# Mutating a nanobody against the endonuclease RusA

The target was the crossover junction endodeoxyribonuclease RusA from Coriobacteriales.

Target sequence: MVRRFEVPGRLPGLNEYTRACRSHWAVGAKLKRESTRLVAACARAARVGRFFGPVTVTCRWVERDSRRDLDNVAFGMKFVLDGLVEAGVIGDDDQRHVGGISSEFSIDKRKPRVVVTITGEDMHWRSS

Starting nanobody, numbered sequentially along the chain: EVQLLESGGGEVQPGGSLRLSCAASGFIFSLSDMSWYRQAPGKQREWVSTINVVGVGKYAESVKGRFTISRDNAKNTLYLQMSSLRAEDTAVYYCAKISKGPDYGYGGYRLYWGQGTLVTVKP

Predicted complex (target, then binder):
């Protein structure tokens, strides 16, 4: 089973989140909460539903330009996973629920975004 | 499955130091906030410290300035450096992973614990 949704714009990268956390714990907590809520809202609006078996989460990070390093950008996977749990798409971010994560990168000056693809096996079909 | 295995506990004199370790598996350690809790005999389990994914630590008032939380993401290992130990620090120390739901209320999160490691500060 495969589901896909988009998050418009960009999520905070590693550098931005580090600065927020080092400024004050509460500033980092707010940035995390806001980013998590945005992902969850987008997942709910796209009606992605729920996966009961393990999933692979793939993010295509569509950046406006190449100024942010790839590792900095891919850190946003933290907020994607937290958002999927918050939206009830997956039950937890442990390896029983998330079997893999993957990042892909592209540039689109006009429409920066994150394309989230969730690929799962339907393991709950095997319970009576 | 989430597995957490604490080690490094033992007996120590007041004013002494210990370093606890926690080997973690079954989740993406580098993307998880991690915590230490402790439970003294006859008392409720209490929060000690949390470290976020970028290495910033937060501490209970009772341990500030004496304990340092750290992590090594390459080794999937959480640490607690304890110094200036006191008798009231005697407890079983637990490594913990918190998974939170959207509401942060009761039932909105799940805690995973290790088996714990005993720290005894001799009187």
């Amino acid at each position: 089973m495969v589901r896909r949704f988009e998050v418009p714009g960009r999520l905070p990268g590693l550098n931005e989140y580090t600065r927020a956390c080092r400024s004050h714990w509460a500033v980092g907590a707010k940035l995390k909460r806001e980013s998590t809520r945005l992902v969850a809202a987008c997942a709910r609006a796209a009606r992605v539903g729920r996966f009961f078996g393990p999933v692979t989460v793939t993010c295509r990070w569509v950046e406006r330009d190449s100024r942010r390093d790839l590792d900095n950008v891919a850190f946003g996977m933290k907020f994607v996973l937290d958002g999927l749990v918050e939206a009830g798409v997956i039950g937890d971010d442990d390896q029983r629920h998330v079997g893999g994560i993957s990042s892909e990168f592209s540039i689109d000056k006009r429409k920066p975004r994150v394309v989230v693809t969730i690929t799962g096996e339907d393991m709950h079909w095997r319970s009576s | 499955e989430v597995q957490l295995l604490e080690s490094g506990g033992g007996e120590v004199q007041p004013g002494g130091s210990l370093r606890l370790s926690c080997a973690a598996s079954g989740f993406i350690f580098s993307l998880s906030d991690m915590s230490w809790y402790r439970q003294a005999p006859g008392k409720q389990r209490e929060w000690v410290s949390t470290i976020n994914v970028v290495g910033v630590g937060k501490y209970a008032e009772s341990v500030k300035g004496r304990f340092t939380i750290s992590r090594d993401n390459a080794k999937n290992t959480l640490y607690l450096q304890m110094s200036s130990l006191r008798a009231e620090d005697t407890a079983v120390y637990y490594c913990a992973k918190i998974s939170k739901g959207p509401d942060y209320g009761y039932g909105g999160y799940r805690l995973y614990w290790g088996q714990g490691t005993l720290v005894t500060v001799k009187p």

Every structure and binding outcome described here was predicted by computation rather than measured.

## Trial 1: N52Y and S99R

In the binder, Asn52 of CDR2 lay against target Trp25, and Ser99 of CDR3 hydrogen-bonded to target Asp92. With N52Y and S99R, the design ranked far lower than the starting sequence, which remained the parent. No reliable binding pose emerged. Either larger side chain may have crowded its site.

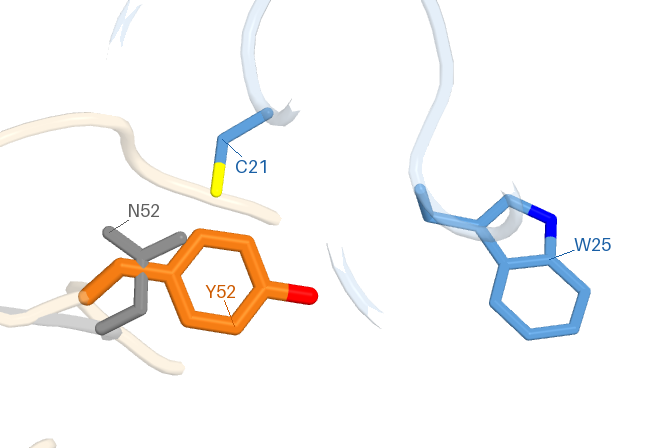
N52Y is shown near target Cys21 and Trp25, with the old side chain gray, the new one orange and target residues blue. Dashes in these pictures mark polar contacts in a single prediction; the text follows the consensus of the predictions, so the two can differ.

## Trial 2: G26S, L31Q and N52W

Binder Gly26 shared a backbone hydrogen bond with target Gln95, Leu31 touched target Lys78 and bonded to it through the backbone, and Asn52 met target Trp25. Predicted affinity fell sharply on mutating all three, and the complex could not be modelled with confidence. A second loss with an aromatic at position 52 suggested limited room there, although neither aromatic was tested alone.

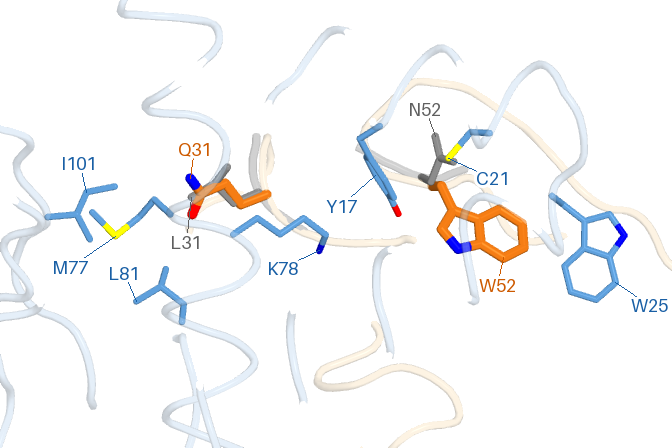
L31Q and N52W are shown with target Tyr17, Cys21, Trp25, Met77, Lys78, Leu81 and Ile101.

## Trial 3: S32G and D33S

In CDR1, Ser32 grazed target Lys78 and Asp93, while Asp33 formed a salt bridge with target Lys32. The double mutant was a poorer predicted binder. Neither new residue kept a steady contact, although binder Pro102 now reached target Arg50. Losing the charge pair was a likely cost, and glycine may also have loosened the loop.

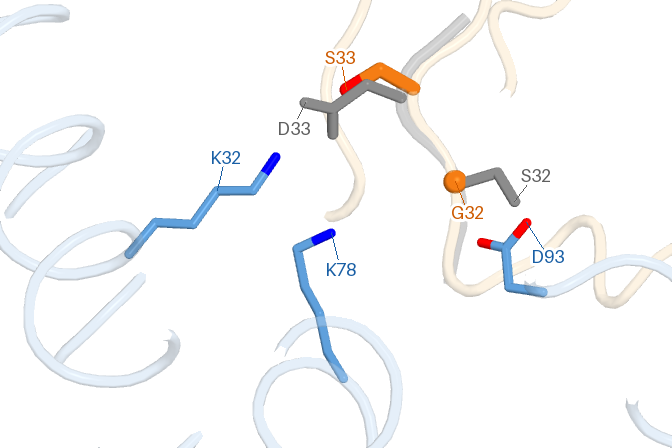
D33S and S32G appear beside target Lys32, Lys78 and Asp93.

## Trial 4: D33K and P102S

D33K reversed the charge facing target Lys32, and P102S replaced a CDR3 proline that brushed target Glu86. The variant ranked lower than the parent sequence. Neither replacement engaged the target consistently. A lysine at position 33 could not preserve the salt bridge and may have been repelled by the target's lysine.

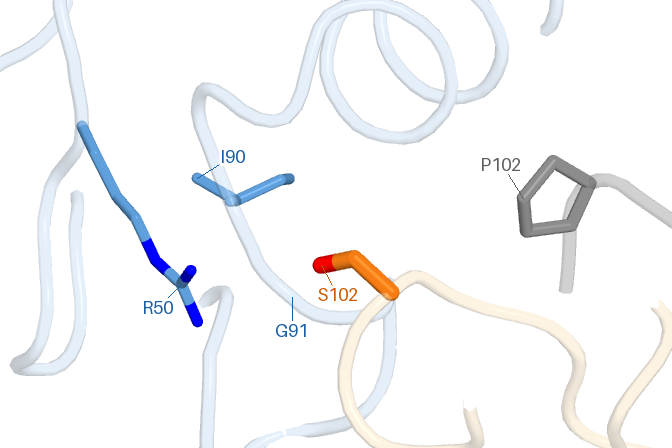
P102S is shown near target Arg50, Ile90 and Gly91, with the old binder laid onto the new pose.

## Trial 5: F27E and D33I

Binder Phe27 rested on target Asp94, and Asp33 paired with target Lys32. After these CDR1 mutations, predicted affinity fell steeply. With no dependable pose, the explanation came from chemistry alone: isoleucine could not form a salt bridge, and Glu27 would have brought negative charge toward the target's acidic Asp92–Asp94 loop.

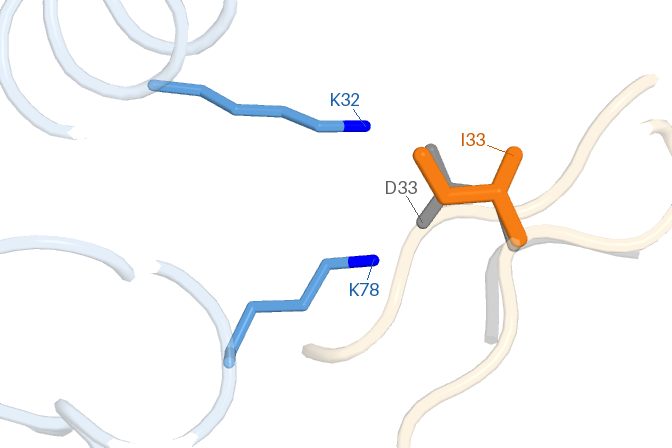
D33I is shown near target Lys32 and Lys78, with the variant laid onto the earlier design's pose.

## Trial 6: T50M and G57I

Thr50 and Gly57 of CDR2 each made only glancing contact with target Trp25. Enlarging both left the ranking about the same, and the parent sequence was kept.

Neither new side chain settled on the target. Binder Lys100 gained contacts with target Asp82, Val85 and Glu86, but binder Val53, Lys58 and Ser99 lost their respective interactions with Tyr17, Trp25 and Asp92. These changes may have offset each other.

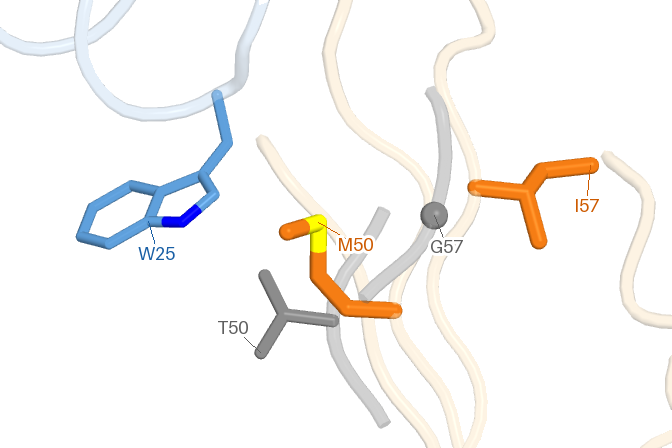
T50M and G57I are shown with target Trp25.

## Trial 7: G57A, P102A and G105D

Binder Gly57 and Pro102 lightly touched target Trp25 and Glu86, respectively, and Gly105 had no steady partner. Predicted affinity was essentially unchanged, so the mutations were not retained. Ala57 still skimmed Trp25, Ala102 brushed target Val85, Ile90 and Gly91, and Asp105 stayed unengaged. These positions seemed peripheral, and a new salt bridge from binder Arg110 to target Asp92 brought no evident net gain.

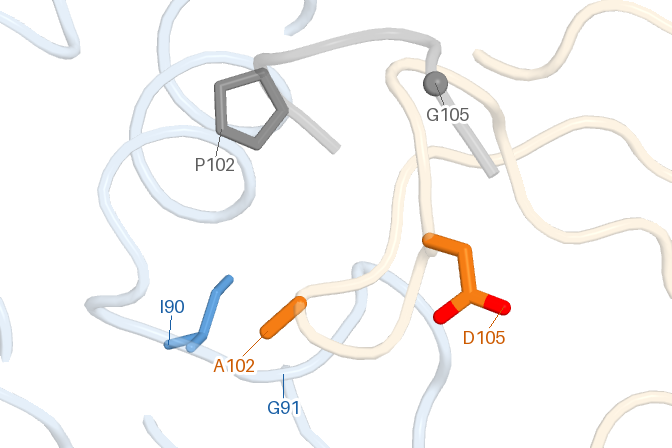
P102A and G105D are shown with target Ile90 and Gly91, with the old binder laid onto the new pose.

## Trial 8: I28V, V54Y and K58G

Binder Ile28 contacted target Ile101, Val54 nestled among target Tyr17, Thr18, Cys21 and Phe75, and Lys58 lay against target Trp25. The triple mutant was a far poorer predicted binder and had no convincing pose. Tyrosine may have been too large for the helical surface around Val54, while the other mutations trimmed side chains that had supplied packing.

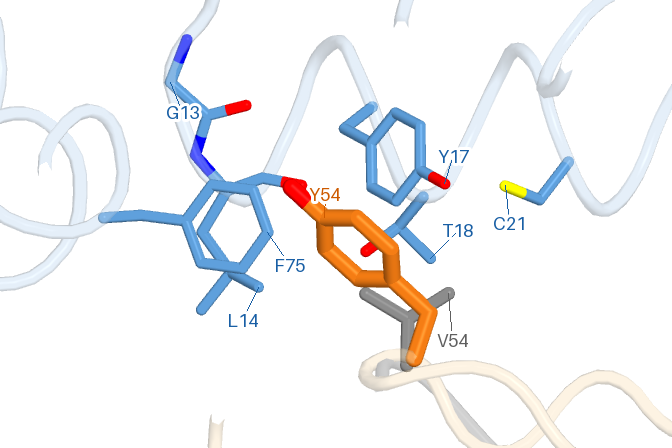
V54Y is shown among target Gly13, Leu14, Tyr17, Thr18, Cys21 and Phe75, with the variant laid onto the earlier design's pose.

## Trial 9: S32K and G101R

Binder Ser32 only just reached target Lys78 and Asp93, and Gly101 in CDR3 made no lasting contact. With basic residues at both positions, the design ranked far higher and became the parent sequence.

The binder's new Lys32 formed salt bridges with target Asp82 and Asp93, whereas Arg101 grazed target Val85 and Glu86. Neighbouring binder Lys100 now lay against those two residues and formed a salt bridge with Glu86. Binder Val54 lost target Phe75, and Ser99 lost its bond to target Asp92. Better charge matching with this acidic surface probably outweighed the losses, though the mutations' separate contributions were unknown.

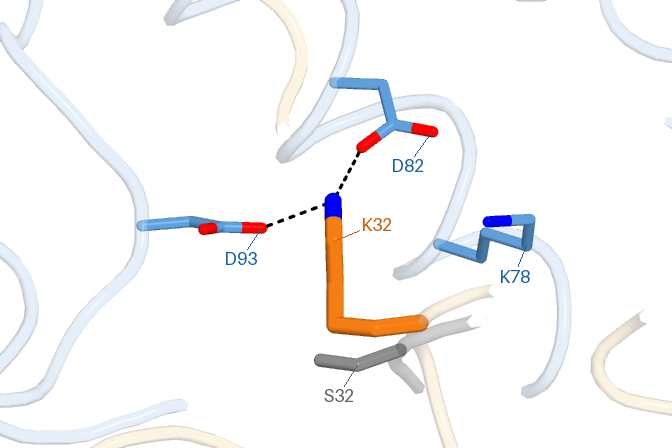
S32K is shown beside target Lys78, Asp82 and Asp93.

## Trial 10: D33T, T50S and Y112K

In the new parent sequence, Asp33 paired with target Lys32, Thr50 rested on target Trp25, and Tyr112 in CDR3 both touched and hydrogen-bonded to target Asp92. Mutating them made predicted affinity fall sharply.

Ser50 kept its contact, but Thr33 scarcely reached target Lys32 and Lys112 had no stable partner. Salt bridges from binder Lys32 to Asp82 and from binder Lys97 to Asp93 also vanished, although Val54 and Ser99 recovered their earlier contacts. Weakening this polar network probably mattered more than adding positive charge.

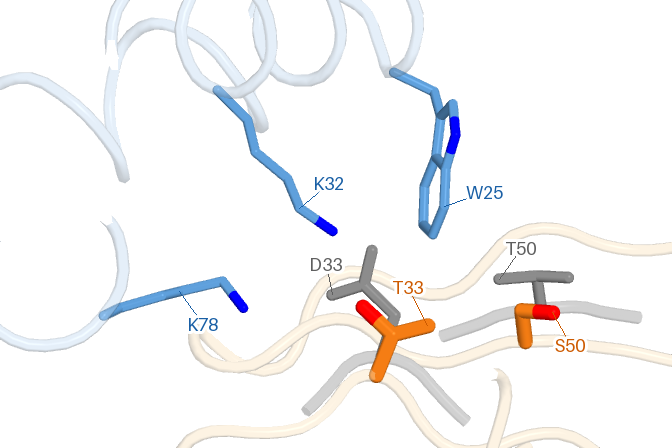
D33T and T50S appear with target Trp25, Lys32 and Lys78.

## Trial 11: P102R and D103G

Binder Pro102 now sat against target Gly88, while Asp103 had no regular contact. The variant ranked lower and was set aside. Arg102 only skimmed target Val85, Glu86 and Gly91, and Gly103 remained unengaged. Binder Ser99 regained its bond to Asp92, but Lys100 lost its packing on target Val85 and its salt bridge with Glu86, suggesting an indirect cost through the shape of CDR3.

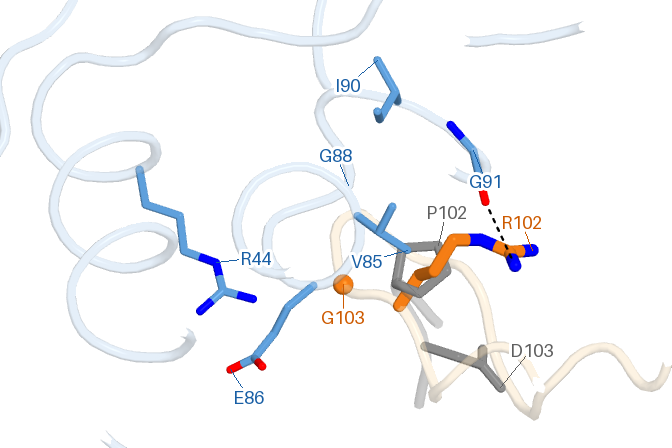
P102R and D103G are shown with target Arg44, Val85, Glu86, Gly88, Ile90 and Gly91.

## Trial 12: D33W, V56L and P102V

Binder Asp33 bridged to target Lys32, Val56 touched target Cys21 and Trp25, and Pro102 met target Gly88. Replacing them gave a far poorer predicted binder that could not be placed reliably. Every variant lacking Asp33 had ranked lower, which pointed to the value of its salt bridge, though each carried other mutations too.

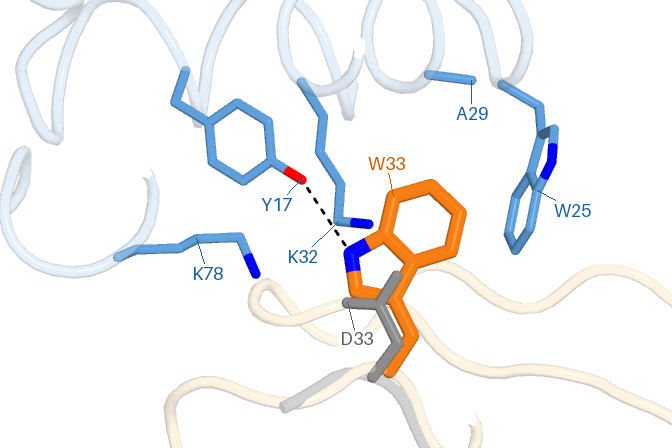
D33W is shown with target Tyr17, Trp25, Ala29, Lys32 and Lys78.

## Trial 13: K32S, G55S and K100P

K32S removed the binder lysine paired with target Asp82 and Asp93, G55S changed a CDR2 residue without steady contacts, and K100P replaced the lysine engaging target Val85 and Glu86. Predicted affinity rose, and this variant became the parent sequence.

Pro100 fitted against target Asp82, Val85 and Asp93, while Ser32 made only marginal contacts and Ser55 none that persisted. Binder Val54 regained Phe75 and Ser99 its bond to Asp92, but Lys97 lost its salt bridge with Asp92. Proline may have stiffened CDR3 while covering the patch that binder Lys32 had occupied, although its effect was not isolated.

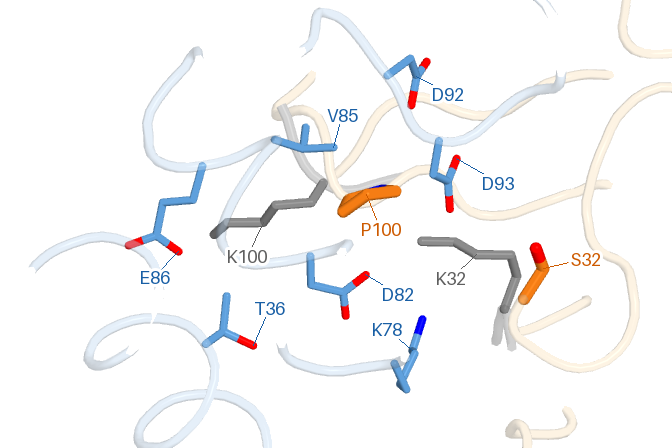
K100P and K32S are shown with target Thr36, Lys78, Asp82, Val85, Glu86, Asp92 and Asp93.

## Trial 14: V54H, K58L and Y112H

Binder Val54 contacted target Tyr17, Thr18, Cys21 and Phe75, Lys58 touched target Trp25, and Tyr112 bonded to target Asp92. The mutant ranked far below the parent sequence, and its pose was uncertain. Like tyrosine earlier, histidine may have fitted poorly in place of the compact Val54, and His112 may have been too short to reach Asp92.

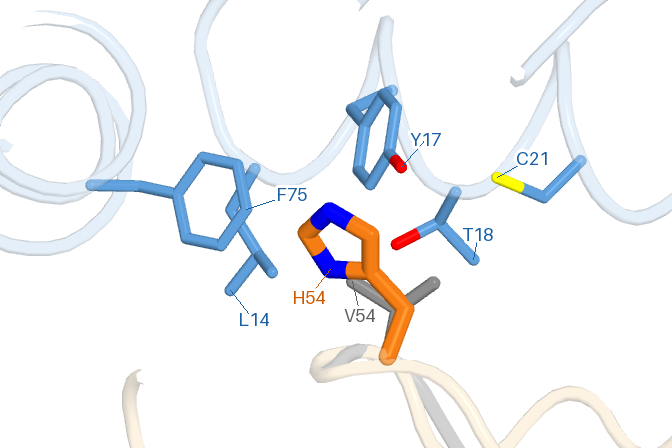
V54H is shown among target Leu14, Tyr17, Thr18, Cys21 and Phe75, with the variant laid onto the earlier design's pose.

## Trial 15: I28Y and P102R

Binder Ile28 lay against target Ile101, and Pro102 no longer had a steady partner. The double mutant was a better predicted binder, and both mutations were kept.

Tyr28 spread across target Gln95, Val98 and Ile101 and hydrogen-bonded to the backbone of target Val98 and Gly100. Arg102 made no persistent contact. Tyrosine, with its broad ring and polar hydroxyl, was the likelier source of the gain, but it was not tested alone.

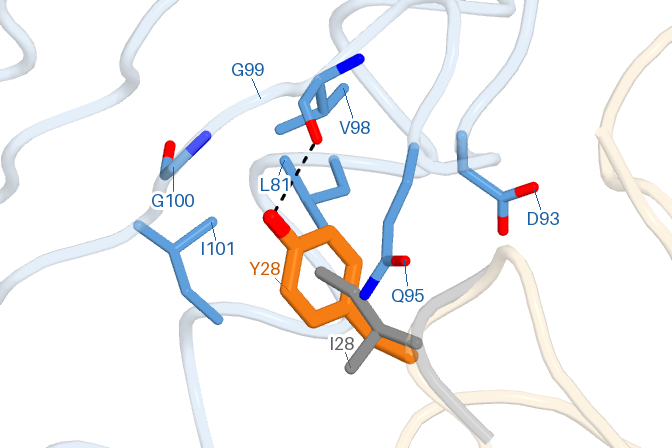
I28Y is shown with target Leu81, Asp93, Gln95, Val98, Gly99, Gly100 and Ile101.

## The final design and what the target favors

The design from trial 15 was the best overall and ranked far higher than the start. It carried I28Y, G55S, K100P, G101R and P102R, and its interface was predicted with confidence.

Final sequence: EVQLLESGGGEVQPGGSLRLSCAASGFYFSLSDMSWYRQAPGKQREWVSTINVVSVGKYAESVKGRFTISRDNAKNTLYLQMSSLRAEDTAVYYCAKISPRRDYGYGGYRLYWGQGTLVTVKP

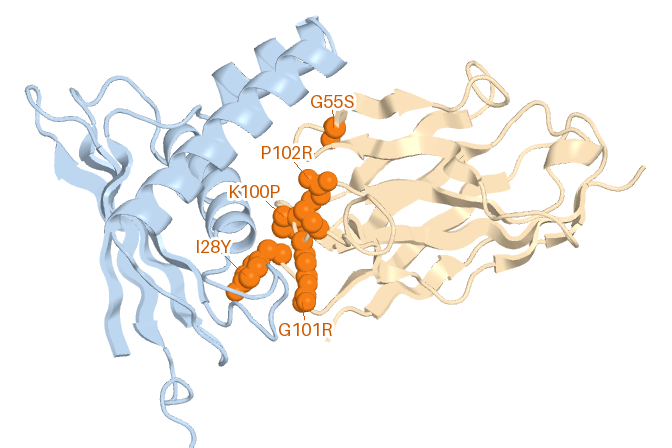
The final complex is shown with the target pale blue, the binder pale orange and side chains that differ from the start as orange spheres.

Against the target helices bearing Tyr17, Cys21, Trp25 and Phe75, the predictions favored compact CDR2 residues: Asn52 and valines at 53, 54 and 56, with Thr50 and Lys58 also resting on Trp25. In CDR1, they favored acidic Asp33 opposite target Lys32, Leu31 against target Lys78, and a tyrosine at 28 that could both pack and bond to backbone. Binder Gly26 and Phe27 held target Gln95 and Asp94.

At the target's acidic Asp92 and Asp93, the predictions favored well-placed basic residues and hydrogen-bond donors: binder Lys97, Ser99, Arg110 and Tyr112. The adjoining Asp82 and Val85 patch accepted lysines at binder positions 32 and 100, but the combination containing Ser32 and Pro100 ranked higher.

The predictions argued against bulky rings at binder positions 52 and 54 and against replacing Asp33 or Tyr112. Each of these preferences was inferred from mutations made in combination.